# Designing a minibinder against a bacterial DUF1311 protein

The target is a bacterial protein containing a DUF1311 domain. Its site is mostly helical: Tyr39, Cys42 and Val43 lie near a stretch running from Leu55 to Trp66, a loop contributes Ala47 and Pro48, and a methionine-rich segment extends from Gln86 to Met97.

Target sequence: MISRVIFGLAAGLLVFSNVNARAADDVGVPECDRFITSYETCVTTRAPAAQRPVLTQQIAQMRSQWKALAANPQTRAQLQQACTMQAEQMKQAMAPMGCTF

Starting binder, 70 residues: SPEALFEDFALAYLKAKGPDAVESFFRRLLERAFRRRARRVYRRFRRWARENGLERRYFPASSPVYRALA

Predicted starting complex, target first:
Amino acid sequence: MISRVIFGLAAGLLVFSNVNARAADDVGVPECDRFITSYETCVTTRAPAAQRPVLTQQIAQMRSQWKALAANPQTRAQLQQACTMQAEQMKQAMAPMGCTF
Amino acid sequence: SPEALFEDFALAYLKAKGPDAVESFFRRLLERAFRRRARRVYRRFRRWARENGLERRYFPASSPVYRALA
Repeated sequence: MISRVIFGLAAGLLVFSNVNARAADDVGVPECDRFITSYETCVTTRAPAAQRPVLTQQIAQMRSQWKALAANPQTRAQLQQACTMQAEQMKQAMAPMGCTF
Repeated sequence: SPEALFEDFALAYLKAKGPDAVESFFRRLLERAFRRRARRVYRRFRRWARENGLERRYFPASSPVYRALA
């Protein structure tokens, strides 16, 4: 009983692999996830340490809003286009502060 | 919004850099044609400075840069 069934919880781990939250709370739109990663890298490398928690909170709020848009097929395509445009504009605007996107 | 993220980052940057960096920061944004973004940061940062009694420290003199953003 113990040796064959209880350790079969590996199957349960496989189930968790299908829908696992370790997917890092991604938006699920690659252009948007790249933007967020680039901004977060900028925060950790260029922002003053005292302000990093506030900046991290702001990006988390935006990630939540973008996740909702990405889950709706009617808004997902618009979001993908917006993230593409925003990455280029942000790259140029942040460069004077030493950030790269 | 990405615009708000930029503004929040820029305010943190200016507070850390101090008064001597302020005019050159806005000048560089204007040179890169980011007038709208520069104006929004300028209005927010100047308001913050005024509300905290720091306006003369951060904005000790007039500047063509600030007139362009006002």

The binder lays its first helix across this site, while its second helix, a loop and its third helix meet the methionine-rich segment. All structures and outcomes here are computed predictions, with no experimental testing behind them. Each variant edits the baseline, the best binder so far, and is compared with it.

## The first helix and the third-helix edge

Pro2Ile, at the start of the binder's first helix, gives a poorer predicted binder. Proline lies against the target's Phe35, Met62, Trp66 and Gln86, and isoleucine keeps all of these except Met62. Its branched side chain may fit this largely hydrophobic corner less well than the compact ring.

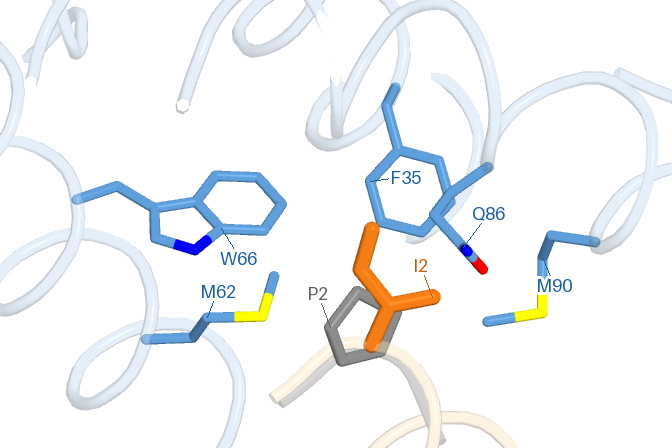
Pro2Ile beside target Phe35, Met62 and Trp66, with the old side chain gray, the new one orange and target residues blue. Only one of the repeated predictions is pictured each time, with dashes for its possible hydrogen bonds; the text counts only contacts that most of the models share.

Asp8Arg with Arg37Ile is predicted to diminish binding. In the first helix, Arg8 reaches the target's Leu55 and Gln58, which aspartate only grazes. In the third, Ile37 gives up arginine's hydrogen bond to target Gln89 and its packing on Ala93, and finds no stable replacement. That loss may outweigh the gain, but the edits are not separated.

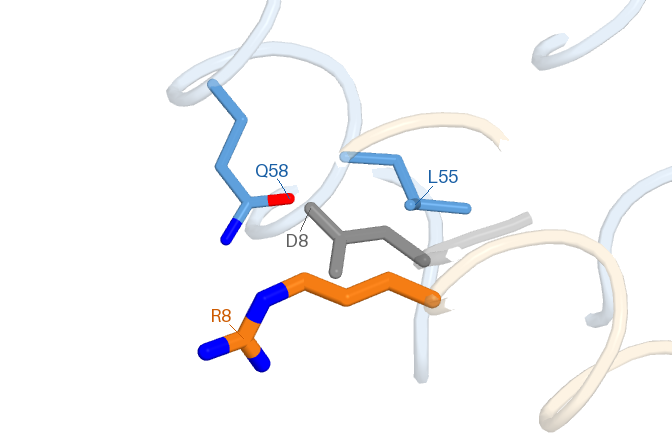
Asp8Arg with target Leu55 and Gln58.

With Phe34Leu and Arg37Met, predicted affinity is higher. Leu34, in the binder's loop, keeps phenylalanine's contacts with target Gln92 and Ala93. Met37 trades the hydrogen bond to Gln89 for packing along the target's Gln89, Met90 and Ala93, a surface that plausibly suits a flexible, nonpolar chain. Elsewhere, binder Asp8 gains a hydrogen bond to target Gln58. Neither edit can take sole credit, and both enter the baseline.

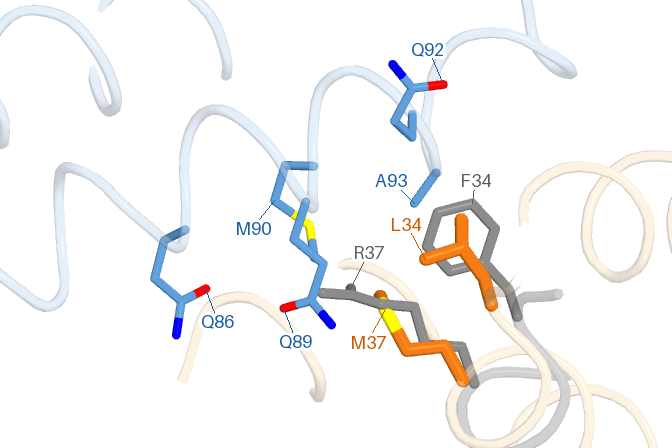
Arg37Met and Phe34Leu against target Gln89, Met90, Gln92 and Ala93.

Asp8Leu with Met37Arg makes a much poorer predicted binder. Leu8 touches target Gln58 but cannot hydrogen-bond to it through its side chain. Arg37 recovers its bond to Gln89 while losing methionine's packing, and the binder's second helix sheds contacts with target Ala93 and Pro96. This fits a preference for nonpolar packing at 37, though Leu8 may share the blame.

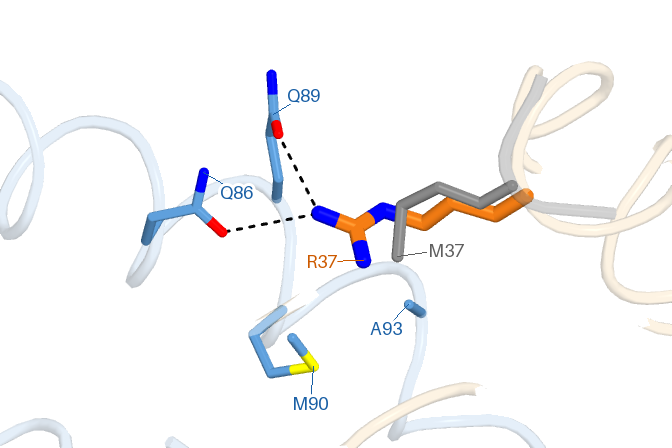
Met37Arg near target Gln89, Met90 and Ala93.

## Around the target's Pro96 and Met97

Tyr13His leaves predicted affinity about the same. Both rings rest on the target's Met97 from the first helix, so tyrosine's extra size and hydroxyl seem dispensable. The baseline keeps Tyr13.

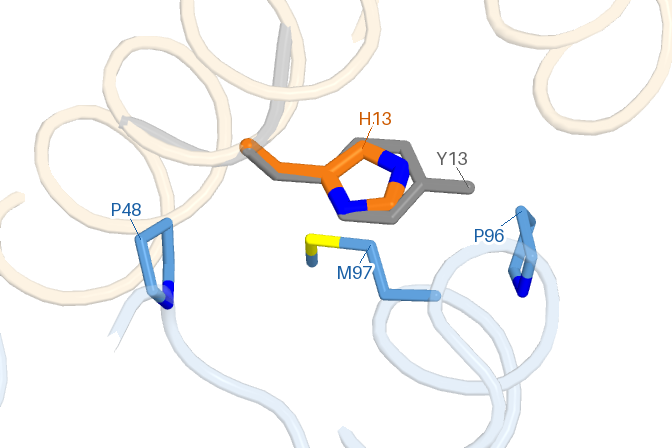
Tyr13His beside target Pro48, Pro96 and Met97.

The predicted effect of Phe25Gln with Arg32Asn, both in the second helix, is strongly negative. Phe25 covers the target's Pro96 and Met97, whereas glutamine hardly reaches them. Asn32 still meets Pro96 but loses arginine's hydrogen bond to Gln92. Removing an aromatic cover from two nonpolar residues is a likely cost, although the shorter side chain at 32 could also matter.

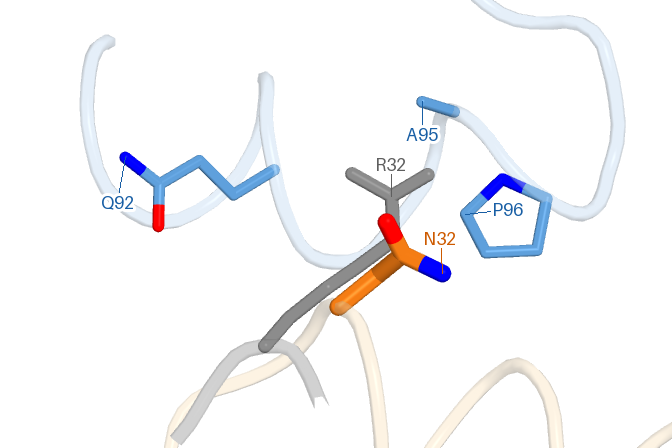
Arg32Asn with target Gln92, Ala95 and Pro96.

Ala16Val with Leu34Trp is predicted to diminish binding sharply. In the baseline, first-helix Ala16 sits against target Pro48, and Leu34 against Gln92 and Ala93. The variant cannot be placed reliably, so its contacts are unknown. Both edits add bulk, and crowding at either spot is possible.

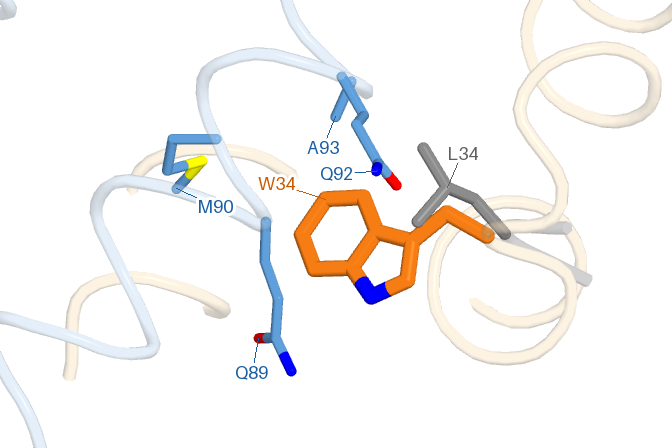
Leu34Trp near target Gln89, Met90, Gln92 and Ala93.

## The first helix, from Trp66 to the target's loop

Leu5His gives a better predicted binder. Leucine lies against the target's Tyr39, Gln58 and Ile59. Histidine keeps those contacts, adds Leu55, and hydrogen-bonds to both Tyr39 and the Leu55 backbone. A ring that packs while satisfying polar partners seems well matched here, even though binder Asp8 loses its bond to Gln58 and binder Phe6 and Phe9 lose contact with target Met94. His5 joins the baseline.

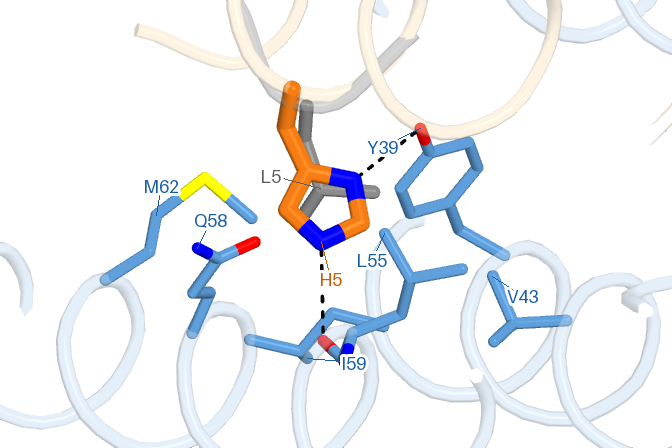
Leu5His among target Tyr39, Leu55, Gln58 and Ile59.

With Glu3Pro, predicted affinity is much lower. Glu3 only brushes the target's Gln86 and Gln89, so its contacts do not explain why the variant has no dependable binding mode. A second proline directly after Pro2 might alter how the binder's helix begins.

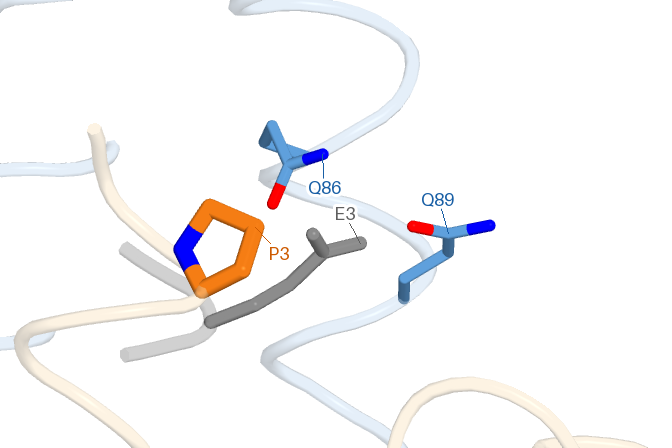
Glu3Pro near target Gln86 and Gln89.

Pro2Met with Arg32Gln has an essentially neutral predicted effect. Met2 retains the target's Phe35, Met62 and Trp66, and exchanges Met90 for Tyr39 and Gln86. Gln32 stays against target Gln92 but loses the hydrogen bond and the contact with Ala95. Either both edits are mild or they offset each other, and neither is kept.

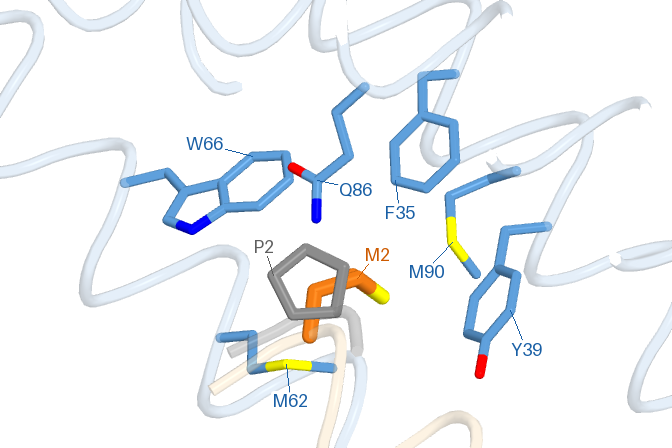
Pro2Met among target Phe35, Tyr39, Met62 and Trp66.

Glu3Asp with Phe9Leu yields a far poorer predicted binder. While Glu3 is peripheral, Phe9 nestles among the target's Tyr39, Cys42, Val43, Arg46, Ala47, Leu55 and Met97. No trustworthy complex emerges for the variant. Leucine may underfill that pocket, though the shortened acid at position 3 cannot be cleared.

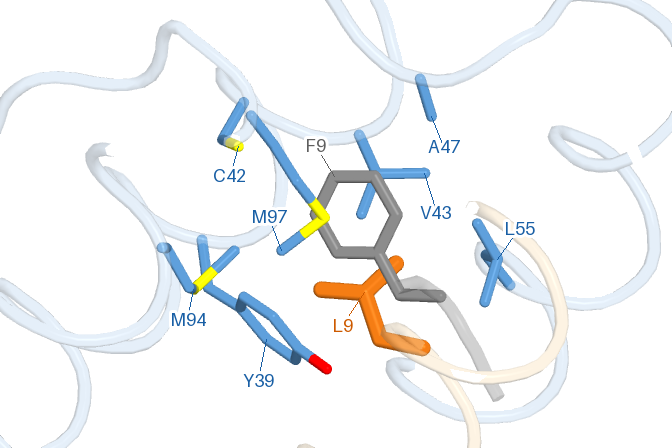
Phe9Leu surrounded by target Tyr39, Cys42, Val43, Leu55 and Met97.

Tyr13Glu is predicted to diminish binding greatly. Tyrosine rests on target Met97, and with glutamate the binder's position becomes uncertain. A carboxylate is probably a poor neighbor for that nonpolar side chain, even with the target's Arg46 in the vicinity.

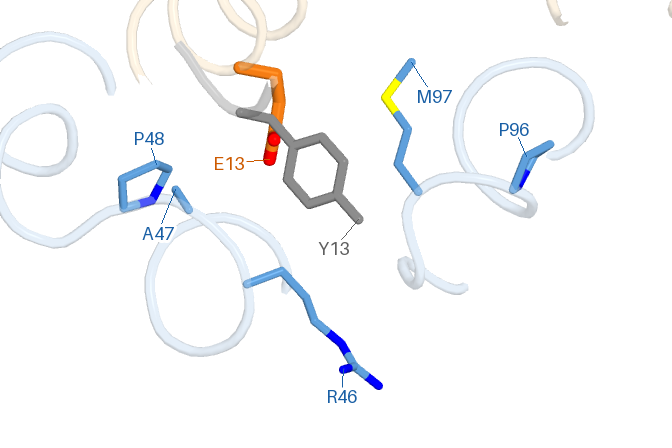
Tyr13Glu near target Arg46, Pro48 and Met97.

Asp8Asn barely changes predicted affinity. Both side chains only skim the target's Leu55 and Gln58, suggesting that the charge contributes little in this baseline. Binder Lys17 comes close to the like-charged target Arg46, with no evident net penalty. Asp8 stays.

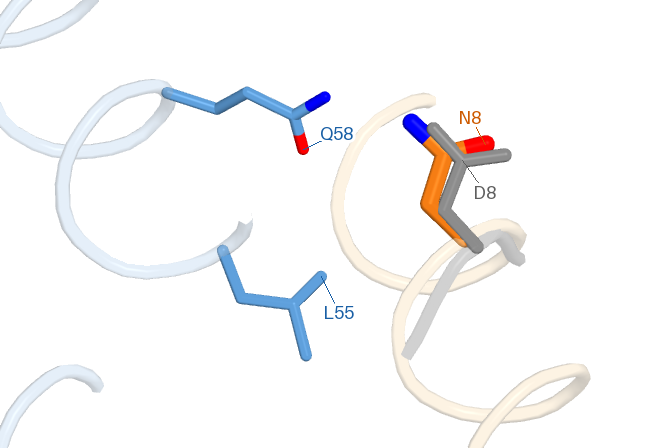
Asp8Asn beside target Leu55 and Gln58.

For Ala12Met with Tyr13Arg, the predicted effect is strongly negative. Ala12 fits against the target's Pro48 and Gln51, next to Tyr13 on Met97, and the variant has no credible placement. Methionine could crowd the target's loop, or arginine could bring unwelcome charge near Met97 and Arg46.

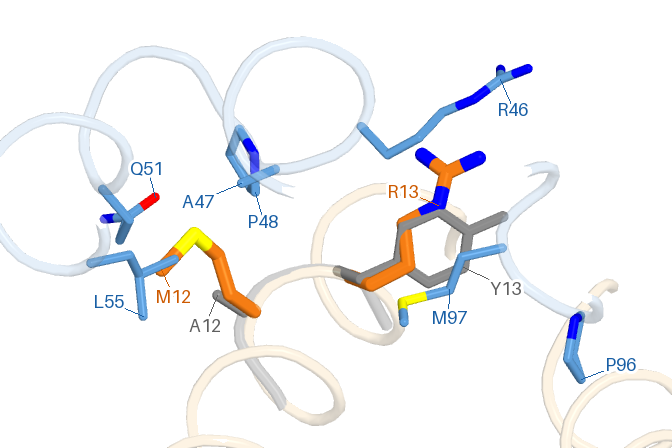
Tyr13Arg and Ala12Met laid onto the earlier design's pose, near target Arg46, Pro48, Gln51 and Met97.

## Across both sides of the interface

Tyr13Ala with Met37Ile is about as good a predicted binder as the baseline. Ala13 only grazes target Pro48 and Met97, Ile37 keeps Gln89 but loses Met90 and Ala93, and binder Ala16 leaves Pro48. The contacts do not explain why these losses cost so little, but they caution against calling Tyr13 or Met37 essential. Neither edit is adopted.

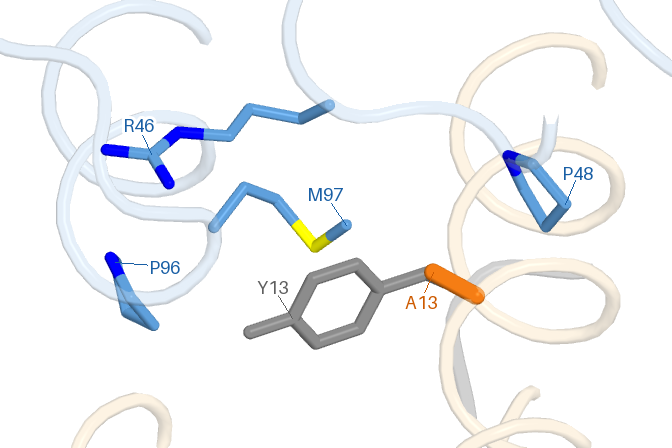
Tyr13Ala near target Pro48, Pro96 and Met97.

Predicted affinity is far lower with Phe9Lys and Leu34Arg. These put positive charges where Phe9 fills the pocket by target Tyr39 and Val43 and where Leu34 covers Gln92 and Ala93. The modelled binder finds no convincing position. Burying lysine beside the target's Arg46 looks especially costly, but the pair leaves that unproven.

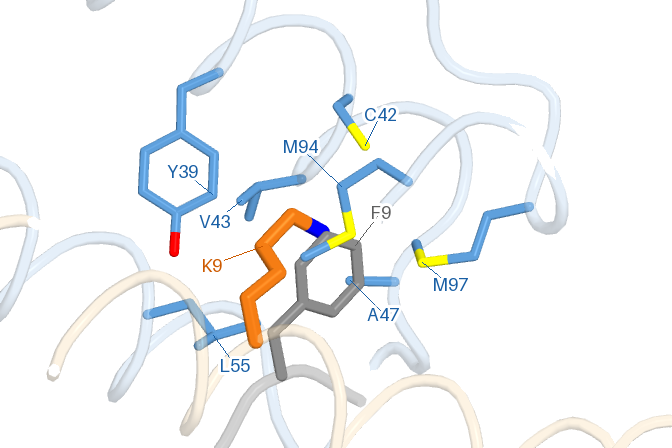
Phe9Lys among target Tyr39, Cys42, Val43, Leu55 and Met97.

His5Glu with Tyr13Phe is predicted to diminish binding severely. Glutamate replaces the ring that bonds to target Tyr39 and the Leu55 backbone, while phenylalanine merely removes a hydroxyl from the ring on Met97. The resulting complex is too uncertain to read. A carboxylate cannot donate a hydrogen bond to a backbone carbonyl, which makes Glu5 the likelier, though unconfirmed, cause.

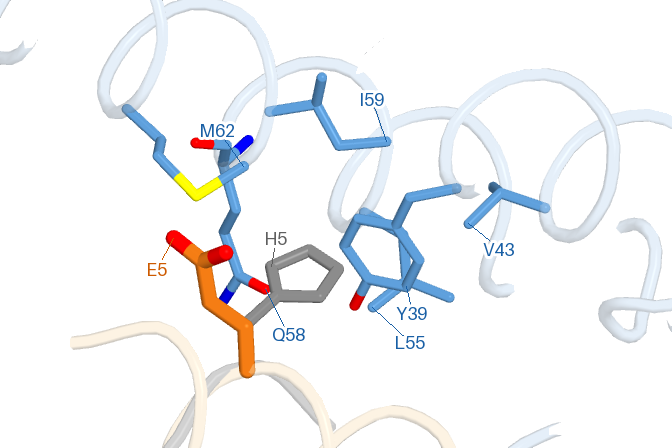
His5Glu among target Tyr39, Leu55, Gln58 and Ile59.

Leu29Ile with Arg32Lys makes a much poorer predicted binder, conservative as both edits look. In the second helix, Leu29 lies on target Ala93 and Pro96, and Arg32 bonds to Gln92 and touches Ala95. The variant lacks a reliable docking arrangement. Since glutamine at 32 is tolerated in another pair without that bond, isoleucine's branching near the backbone may be the problem, although lysine is not excluded.

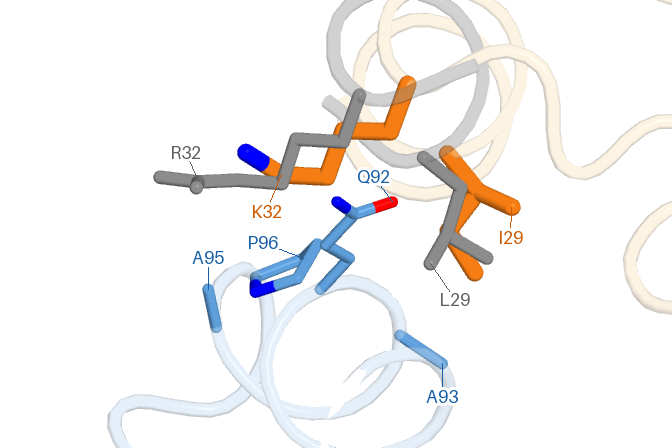
Arg32Lys and Leu29Ile beside target Gln92, Ala93, Ala95 and Pro96.

Tyr13Leu has a strongly negative predicted effect. It replaces the ring on target Met97 with a branched aliphatic chain, and no well-defined complex results. Hydrophobicity alone is evidently not enough. Because histidine and, in a pair, alanine are tolerated, an awkward shape is more plausible than lost bulk, but the contacts do not settle it.

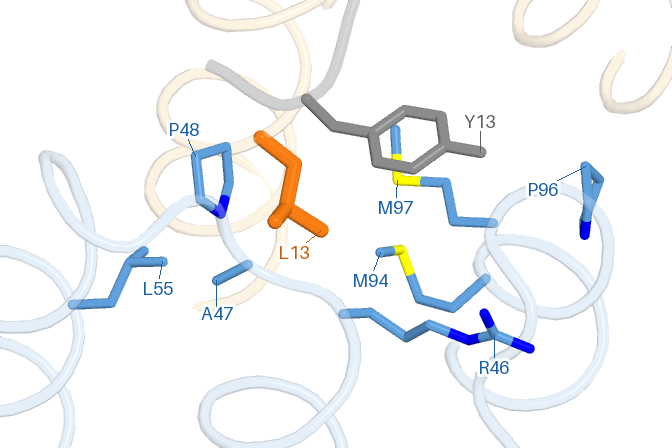
Tyr13Leu near target Arg46, Pro48, Pro96 and Met97.

## What the target favors

The best design overall carries Leu5His, Phe34Leu and Arg37Met. It is a far better predicted binder than the starting design, and its interface is modelled with confidence.

Final sequence: SPEAHFEDFALAYLKAKGPDAVESFFRRLLERALRRMARRVYRRFRRWARENGLERRYFPASSPVYRALA

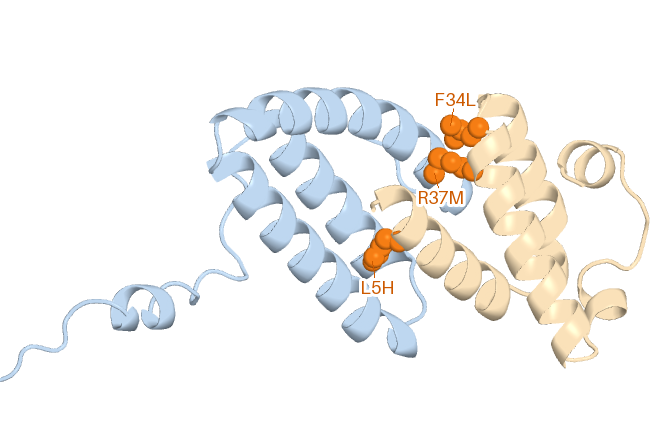
The final complex, with the target pale blue, the binder pale orange and side chains that differ from the start as orange spheres.

The predictions favor a mostly nonpolar interface with well-placed hydrogen bonds. On the binder's first helix, they favor histidine at 5 for the target's Tyr39 and Leu55 backbone, the clearest single gain, and phenylalanine at 9 for the neighboring pocket. Pro2 suits the Trp66 corner, and Phe6, never varied, covers target Met90, Ala93 and Met97. Small residues at 12 and 16 appear to suit the target's Pro48.

Along the target's methionine-rich segment, the favored set is the binder's aromatic Phe25, nonpolar Leu29, Leu34 and Met37, and a long polar side chain at 32, arginine or perhaps glutamine. Position 13 accepts tyrosine, histidine and possibly alanine.

The predictions argue against isoleucine at 2, proline at 3, and glutamate or leucine at 13. Less certainly, because these edits come in pairs, they also disfavor charge at 5, 9 or 34, a smaller side chain at 9, a polar one at 25, and added bulk at 12, 16 or 34.